Interviewer: The target is a NIPSNAP domain-containing protein: MSAPVSTRAVEFRSYRLRPGTREDFHQLITATVMPMLRGWPMDVVRHGPSPHDRTSYLLIRAYADLDARQREQDAFYGSDQWREGPRQAVLDLIEEYLSVVIEMDTAVVDALRQE

The starting nanobody, numbered sequentially along its chain, is: EVQLLESGGGEVQPGGSLRLSCAASGFTISDSWNSWYRQAPGKQREWVSTIFKSGYTTYAESVKGRFTISRDNAKNTLYLQMSSLRAEDTAVYYCARSAPGSSGGFSSGSADVWGQGTLVTVKP

Predicted complex (target, then binder):
């Protein structure tokens, strides 16, 4: 395989946060977790609160394929930097989450990015 | 002037309990994240617990189920109720005003105001 992949595995992760904690969660994600994810690196396409309620929060990440998603997530979330850092604070604010992965052209992924 | 002052440390037997207090002045504790940290001899300061602006609480795994952080907004005071104490809990305990934005979120580098510390000794 000599050409770059033109499609990405894109994970849409929806969090349902404990009532009243979304502002705290957003501050924790933006100030601490996002620099860690991007410095790893993971390709964080977009993140933020959902405007339709007060407890939903979205994280969109892109990976080369499903195998890359598995490897990158296992490495990051298994790391001492994550486990000894913000992990407990982040998990304590989450009631549940659901991930859906779809394949998208790289150009579509780029159109989803925040500026 | 922003200040934090810890009290309540002392010696205790294994399995015992202590309550630490942290009186804040110069700011309103409910307007910030407030945390407890501890430092054992020869070790780096480690995060113990945080109470968020919302009042939601979170804990390091090593103390979860044994320690409870709380605050009294009328007294502008942060508390750490410690129970089922073990020898490895021996440390100087610090209260801190936490500021997000540094590596690790709750690493010692994330706090911008520190108390002087209070010593907790759990006898062997």
């Amino acid at each position: 395989m000599s050409a770059p992949v033109s499609t990405r595995a894109v994970e849409f992760r929806s969090y349902r946060l404990r009532p009243g904690t979304r502002e705290d969660f957003h501050q924790l994600i933006t100030a601490t977790v996002m620099p860690m994810l991007r410095g790893w690196p993971m390709d964080v396409v977009r993140h933020g609160p959902s405007p339709h309620d007060r407890t939903s929060y979205l994280l969109i990440r892109a990976y080369a394929d499903l195998d890359a998603r598995q490897r990158e997530q296992d490495a990051f979330y298994g790391s001492d930097q994550w486990r000894e850092g913000p992990r407990q604070a982040v998990l304590d604010l989450i009631e549940e989450y659901l991930s859906v992965v779809i394949e998208m052209d790289t150009a579509v992924v780029d159109a989803l990015r925040q500026e | 002037e922003v200040q934090l002052l810890e009290s309540g440390g002392g010696e205790v037997q294994p399995g015992g309990s202590l309550r630490l207090s942290c009186a804040a002045s110069g700011f309103t504790i409910s307007d910030s994240w407030n945390s407890w940290y501890r430092q054992a001899p020869g070790k780096q300061r480690e995060w113990v617990s945080t109470i968020f602006k919302s009042g939601y609480t979170t804990y390091a795994e090593s103390v979860k189920g044994r320690f409870t952080i709380s605050r009294d907004n009328a007294k502008n005071t942060l508390y750490l109720q410690m129970s089922s104490l073990r020898a490895e809990d021996t440390a100087v305990y610090y209260c801190a005003r936490s500021a997000p934005g540094s590596s690790g979120g709750f690493s010692s580098g994330s706090a911008d105001v520190w108390g002087q510390g209070t010593l907790v000794t759990v006898k062997p």

Designer: All structures and binding effects here are computed rather than measured.

Interviewer: Can I order the binder with K53T + G104R without worrying about losing binding?

Designer: No, binding likely drops. CDR2 loses a positive charge and CDR3 gains one, but neither version has a reliable placement on the target, so contacts cannot explain it. The starting sequence remains the working design.

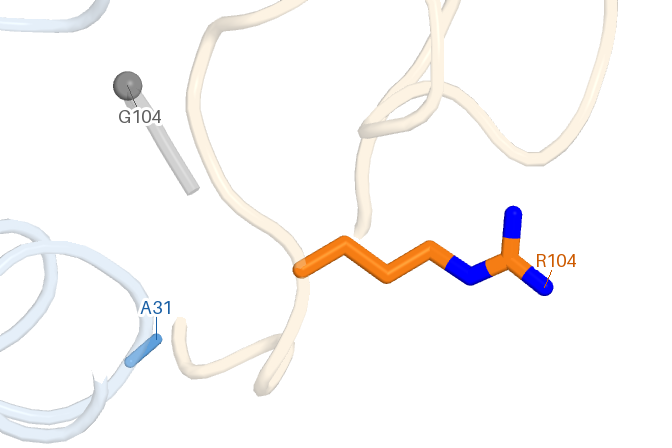
Binder G104R near target A31, with the old side chain gray, the new one orange and target residues blue. Dashes in these pictures mark polar contacts in a single prediction; the discussion ignores those that don't recur across predictions.

Interviewer: Could you tell me whether Y56H makes this a weaker binder?

Designer: Not weaker; it is predicted to be stronger, in fact. With tyrosine at this CDR2 position the binder's placement is uncertain. With histidine it settles, and H56 rests against target T21. The smaller, more polar ring may fit there more easily. Y56H joins the working design.

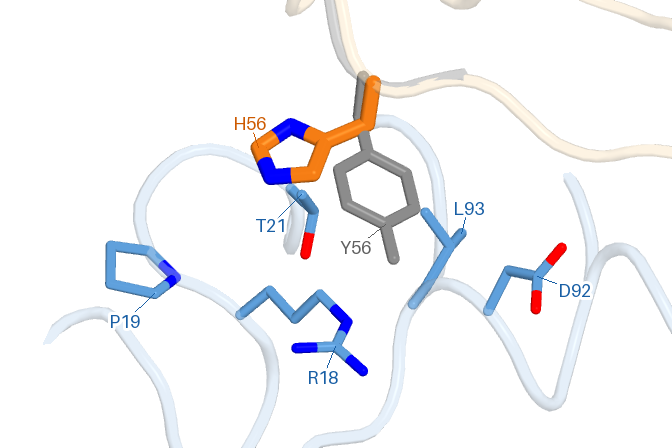
Binder Y56H among target R18, P19, T21, D92 and L93.

Interviewer: Does W33L + G104D retain less affinity than the working design?

Designer: Yes, far less in the prediction. Binder W33, in CDR1, hydrogen-bonds to target D24 and lies against D24, Q27 and L28, while binder G104 only grazes target T32. The variant has no dependable pose. Leucine lacks tryptophan's broad ring and hydrogen-bond donor, a plausible cause, although the aspartate could also matter. Neither is kept.

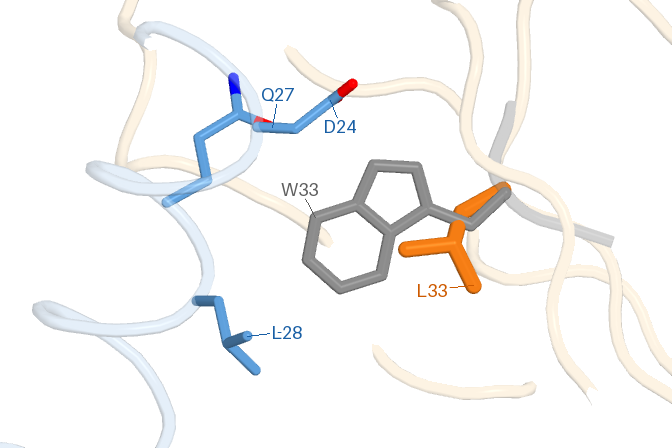
Binder W33L overlaid on the earlier pose, beside target D24, Q27 and L28.

Interviewer: If F52I were made, would you call the result stronger or weaker?

Designer: Much weaker, as modelled. Binder F52, in CDR2, presses against target D24 and L93, and with isoleucine the binder no longer docks convincingly. A branched side chain probably cannot cover the surface that the flat ring does. F52 stays.

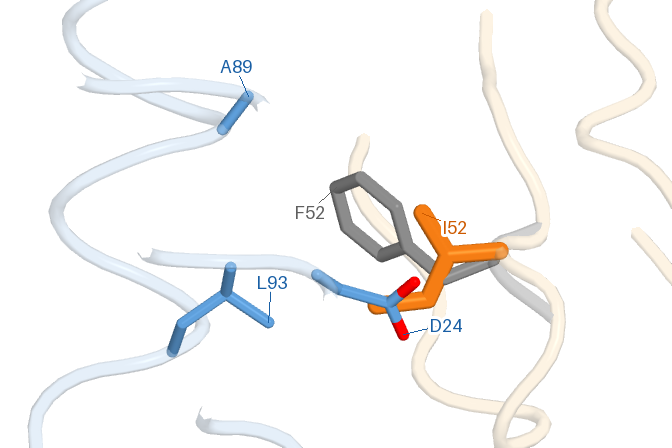
Binder F52I overlaid on the earlier pose, with target D24, A89 and L93.

Interviewer: Quick check on P100L: gain, loss, or wash?

Designer: A predicted wash. Binder P100, in CDR3, sits against target Q27, which leucine only brushes. The larger hydrophobic side chain seems to add nothing useful, and the working design keeps proline.

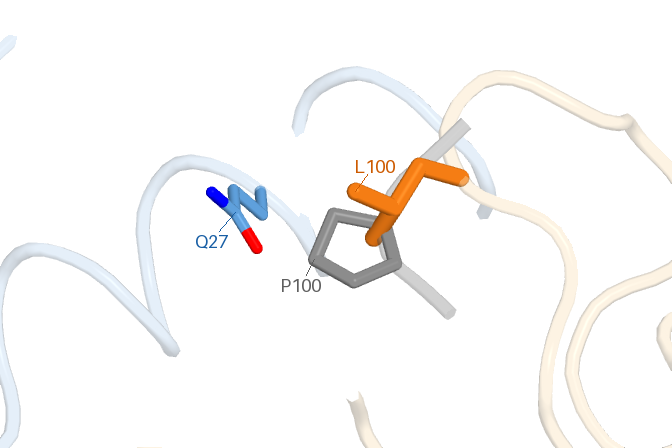
Binder P100L next to target Q27.

Interviewer: Can I order K53T alone without losing binding?

Designer: No, binding is expected to drop. Binder K53 lightly touches target E23, D24 and Q27, and with threonine the pose becomes uncertain. Even with so little contact, a long, positively charged side chain may help by attracting those acidic residues. Lysine stays.

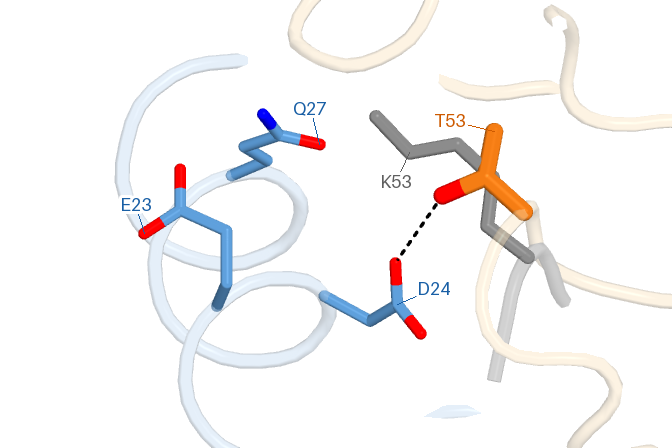
Binder K53T with target E23, D24 and Q27.

Interviewer: I wonder whether S54Q + F106Y weakens the binder.

Designer: Yes, the predicted weakening is large. Binder S54, in CDR2, hydrogen-bonds to target D24, including through the backbone, and binder F106, in CDR3, rests on target P86 and A89. The variant finds no clear placement. Glutamine may be too long for serine's bonding geometry, or tyrosine's hydroxyl may suit the nonpolar patch poorly. This step cannot separate them, and both are dropped.

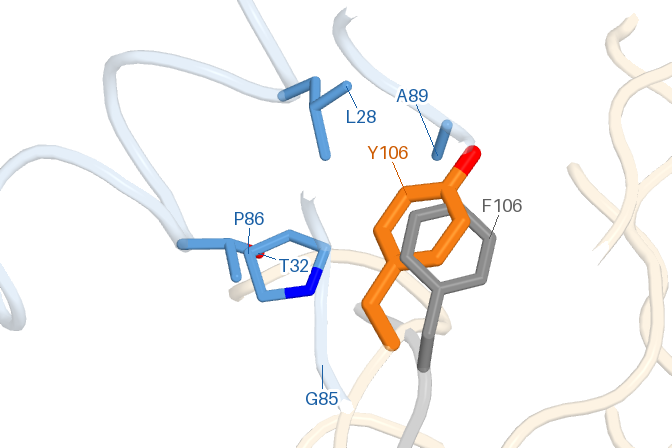
Binder F106Y with target L28, T32, G85, P86 and A89.

Interviewer: Does G105S retain less affinity than the working design?

Designer: No, its computed affinity is about the same. Glycine and serine at this CDR3 position both just skim target T32, so the added hydroxyl appears to find no useful partner. The working design is unchanged.

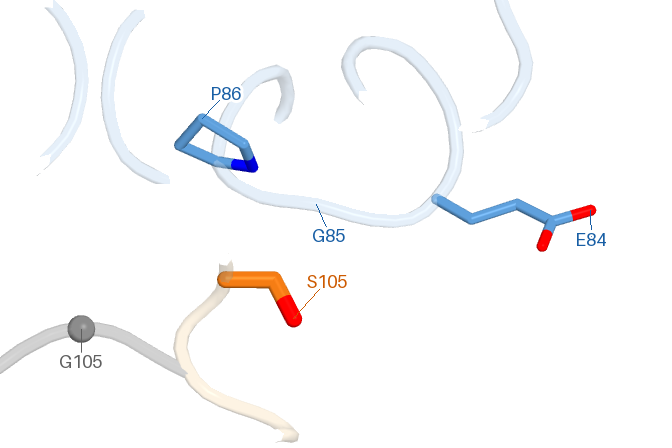
Binder G105S in the new pose, near target E84, G85 and P86.

Interviewer: Would K53L give a stronger or weaker binder?

Designer: Weaker, by prediction. Lysine's light contacts with target E23, D24 and Q27 again give way to an unreliable pose. Both small, polar threonine and larger, hydrophobic leucine fall short, suggesting that charge or reach matters here. K53 remains.

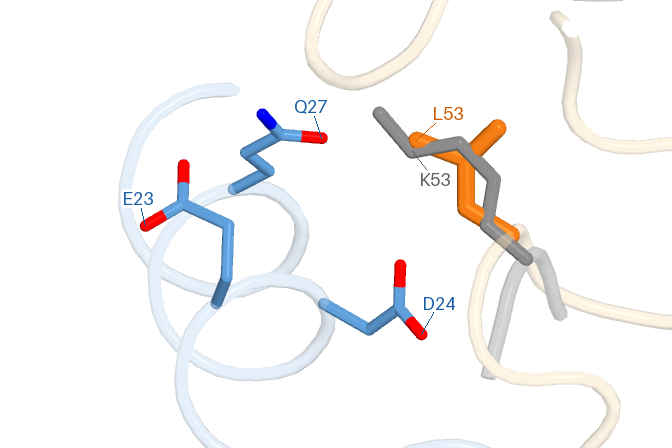
Binder K53L beside target E23, D24 and Q27.

Interviewer: And W33I + H56Y: gain, loss, or wash?

Designer: A large predicted loss. The binder gives up the tryptophan lying along target D24, Q27 and L28 and the histidine against target T21, and its placement becomes unclear. That fits the earlier preference for histidine over tyrosine, but leaves isoleucine's share unknown. Neither is carried forward.

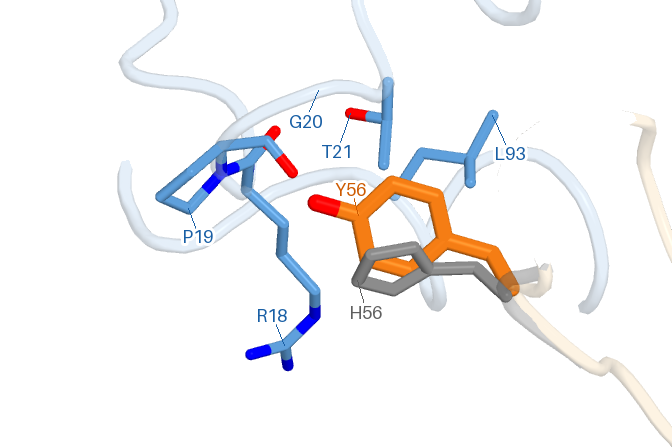
Binder H56Y overlaid on the earlier pose, with target R18, P19, G20, T21 and L93.

Interviewer: Can I order G104A without worrying about binding?

Designer: Yes, binding is predicted to improve. Glycine grazes target T32, whereas alanine makes no lasting target contact, so direct contact does not explain the gain. Elsewhere, binder K53 gains a salt bridge with target E23. Alanine restricts the backbone more than glycine does, which might steady CDR3. The working design now carries Y56H + G104A.

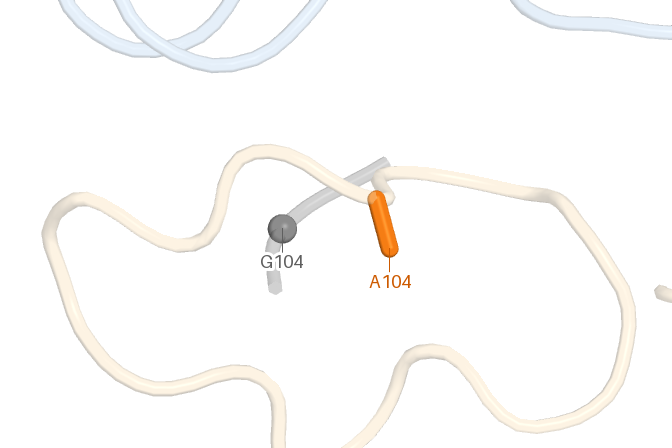
Binder G104A, with the old binder overlaid on the new pose and no target residue close enough to draw.

Interviewer: In this background, might F52I make a weaker binder?

Designer: Yes, a far weaker one in the prediction. The ring's contacts with target D24 and L93 again give way to an unsettled pose. The same result in both backgrounds suggests that hydrophobicity alone is insufficient and shape matters. F52 is retained.

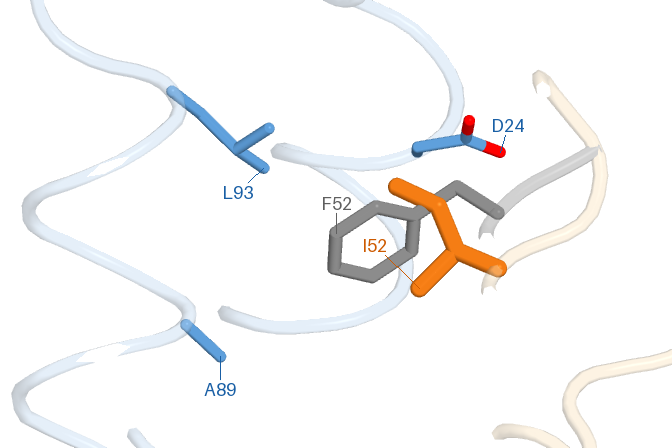
Binder F52I with target D24, A89 and L93.

Interviewer: Does P100L + F106L hold less affinity than the working design?

Designer: Yes, it is expected to hold less. Binder position 100 loses its faint contact with target Q27. Binder F106 nestles against target L28, P86 and A89, whereas L106 only brushes target T32. Since P100L alone is neutral in an earlier background, I suspect the missing ring, though this pair cannot establish that. Both are set aside.

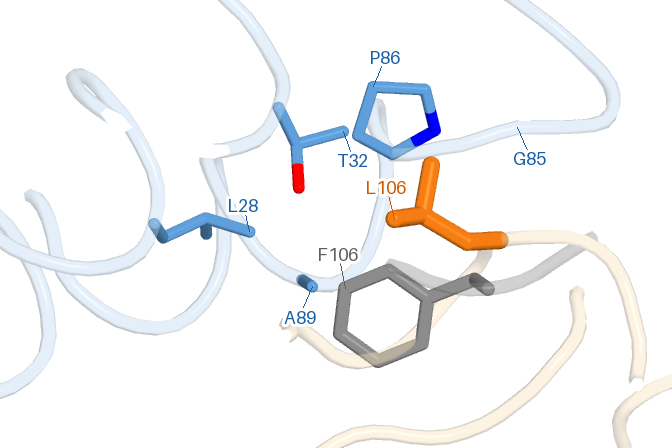
Binder F106L among target L28, T32, G85, P86 and A89.

Interviewer: With S102D + G105I, would you call the binder stronger or weaker?

Designer: Stronger, as modelled. Both sit in CDR3 and make little contact: D102 skims target A31 and T32 as serine does, and I105 brushes T32 where glycine has no stable contact. Elsewhere, binder P100 settles against target Q27 and gains a backbone hydrogen bond to T32, and binder S103 meets target M36, while the K53 salt bridge disappears. The pair may reshape the loop so that neighbouring residues fit better. Both join the working design.

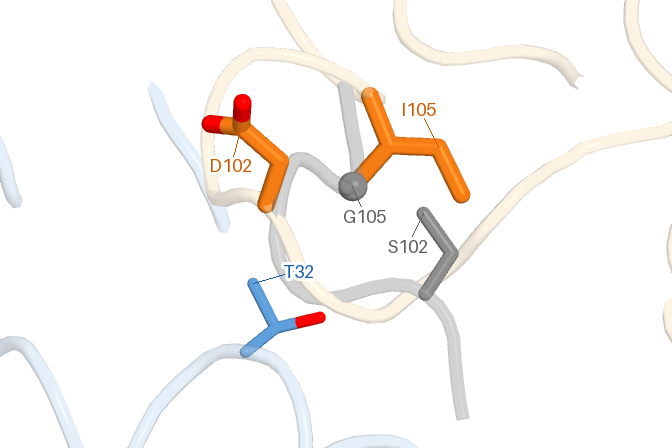
Binder S102D + G105I near target T32, with the old binder overlaid on the new pose.

Interviewer: Quick check on T58S + F106L: gain, loss, or wash?

Designer: A large computed loss. Binder F106 covers target L28, G85, P86 and A89, but leucine reaches only P86 and A89. In CDR2, S58 keeps threonine's contact with target A89 and hydrogen bond to D92, adding packing against D92 and bonds to the backbone of Q88 and A89. Binder W47 also meets target Q88, and binder K64 forms a salt bridge with target D92.

However, binder K53 and P100 lose their backbone hydrogen bonds to target D24 and T32, and binder S103 leaves target M36. The new contacts apparently do not compensate, and neither substitution is kept.

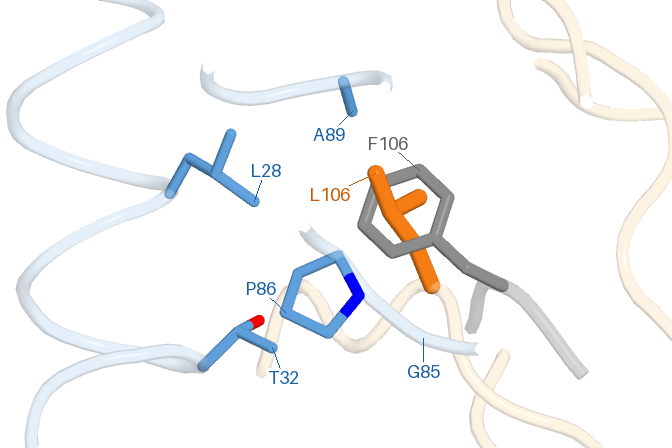
Binder F106L beside target L28, T32, G85, P86 and A89.

Interviewer: Can I order the reversion D102S without losing binding?

Designer: No, predicted binding drops. Aspartate lightly touches target A31 and T32, and serine only T32. Binder K64 gains a salt bridge with target D92, but binder P100 loses its backbone hydrogen bond to target T32. So D102 contributes when I105 is present, perhaps by supporting the loop's shape, and it stays.

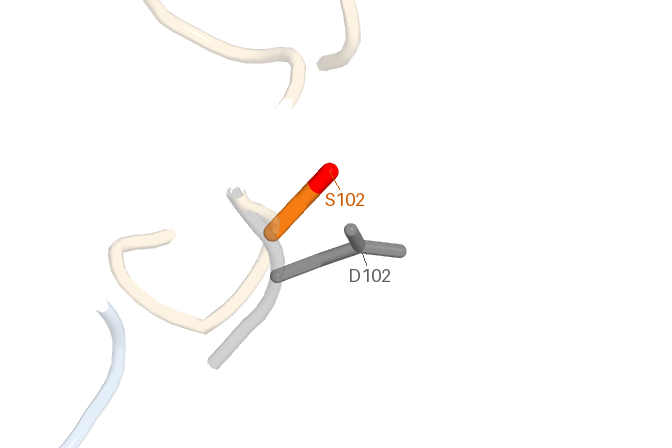
Binder D102S, with no target residue close enough to draw.

Interviewer: Could you tell me if W33M + P100T makes the binder weaker?

Designer: Yes, it is predicted to be much weaker. Binder W33 lies along target D24, Q27 and L28, and binder P100 engages target Q27 and T32. The variant has no trustworthy pose. Methionine cannot reproduce tryptophan's hydrogen bond to D24, and threonine may loosen a loop that proline constrains. Either could be responsible, and neither is adopted.

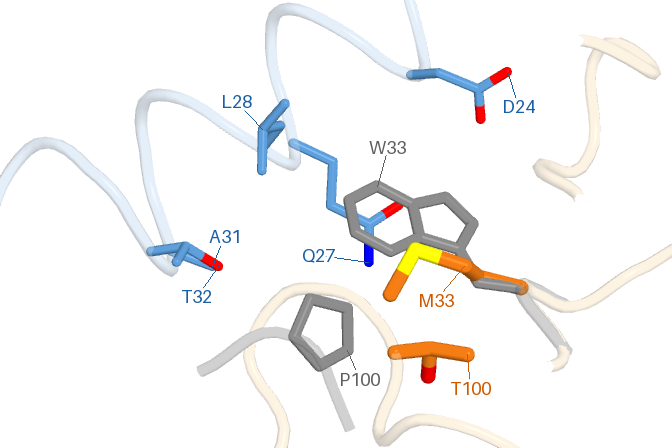
Binder W33M + P100T overlaid on the earlier pose, with target D24, Q27, L28, A31 and T32.

Interviewer: Does F106L alone retain less affinity than the working design?

Designer: Yes, far less, as computed. Phenylalanine spans target L28, G85, P86 and A89, and with leucine the binder's placement becomes uncertain. This isolates position 106: leucine is hydrophobic too, but apparently lacks the breadth to bridge these helical surfaces. F106 stays.

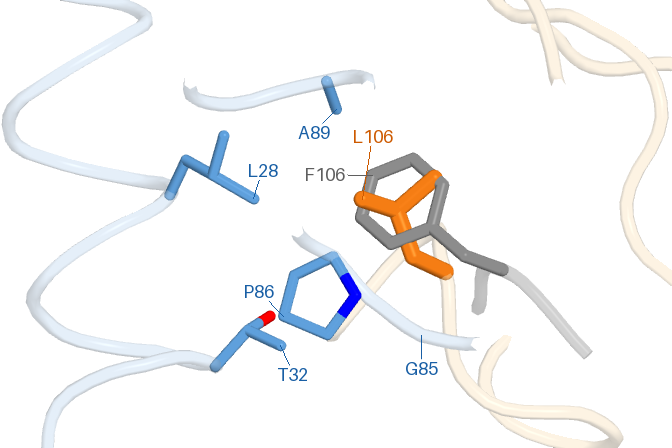
Binder F106L with target L28, T32, G85, P86 and A89.

Interviewer: Which design comes out best overall?

Designer: The one carrying Y56H + S102D + G104A + G105I. It is predicted to bind far better than the start, with moderate confidence in its interface: EVQLLESGGGEVQPGGSLRLSCAASGFTISDSWNSWYRQAPGKQREWVSTIFKSGHTTYAESVKGRFTISRDNAKNTLYLQMSSLRAEDTAVYYCARSAPGDSAIFSSGSADVWGQGTLVTVKP

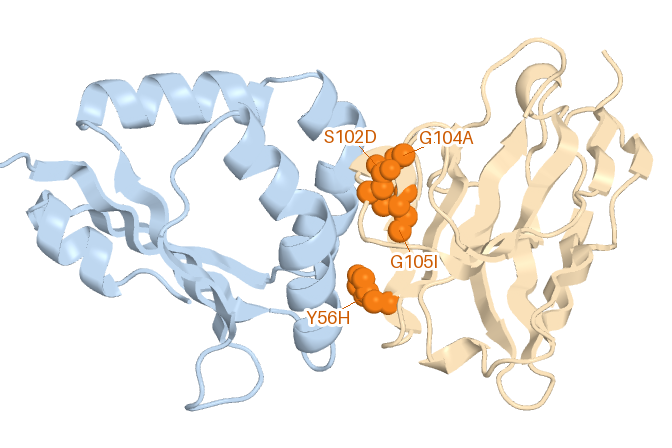
The whole final complex, with the target pale blue, the binder pale orange and side chains that differ from the start as orange spheres.

Interviewer: What does this target want from a binder?

Designer: The predictions favor aromatic rings against its mostly helical site: binder F52 on target D24 and L93, binder F106 on the patch from target L28 to P86 and A89, and binder W33 along target D24, Q27 and L28. The case for W33 is less direct, since it only changes alongside other positions.

Around those rings, they favor polar CDR2 residues. Histidine is preferred to tyrosine at 56, where it meets target T21, D92 and L93 and hydrogen-bonds to the D92 backbone. Binder K53 hydrogen-bonds to target D24 and Q27. The short hydroxyl-bearing binder residues S54 and T58 bond to target D24 and D92 respectively, though neither is varied alone. In CDR3, the predictions favor A104 and D102 alongside I105, probably for loop shape, with binder P100 and S103 contacting target Q27, T32 and M36.

They argue against exchanging the aromatic rings for aliphatic side chains, replacing K53 with threonine or leucine beside the target's acidic residues, and treating a new salt bridge as an improvement when other contacts are lost.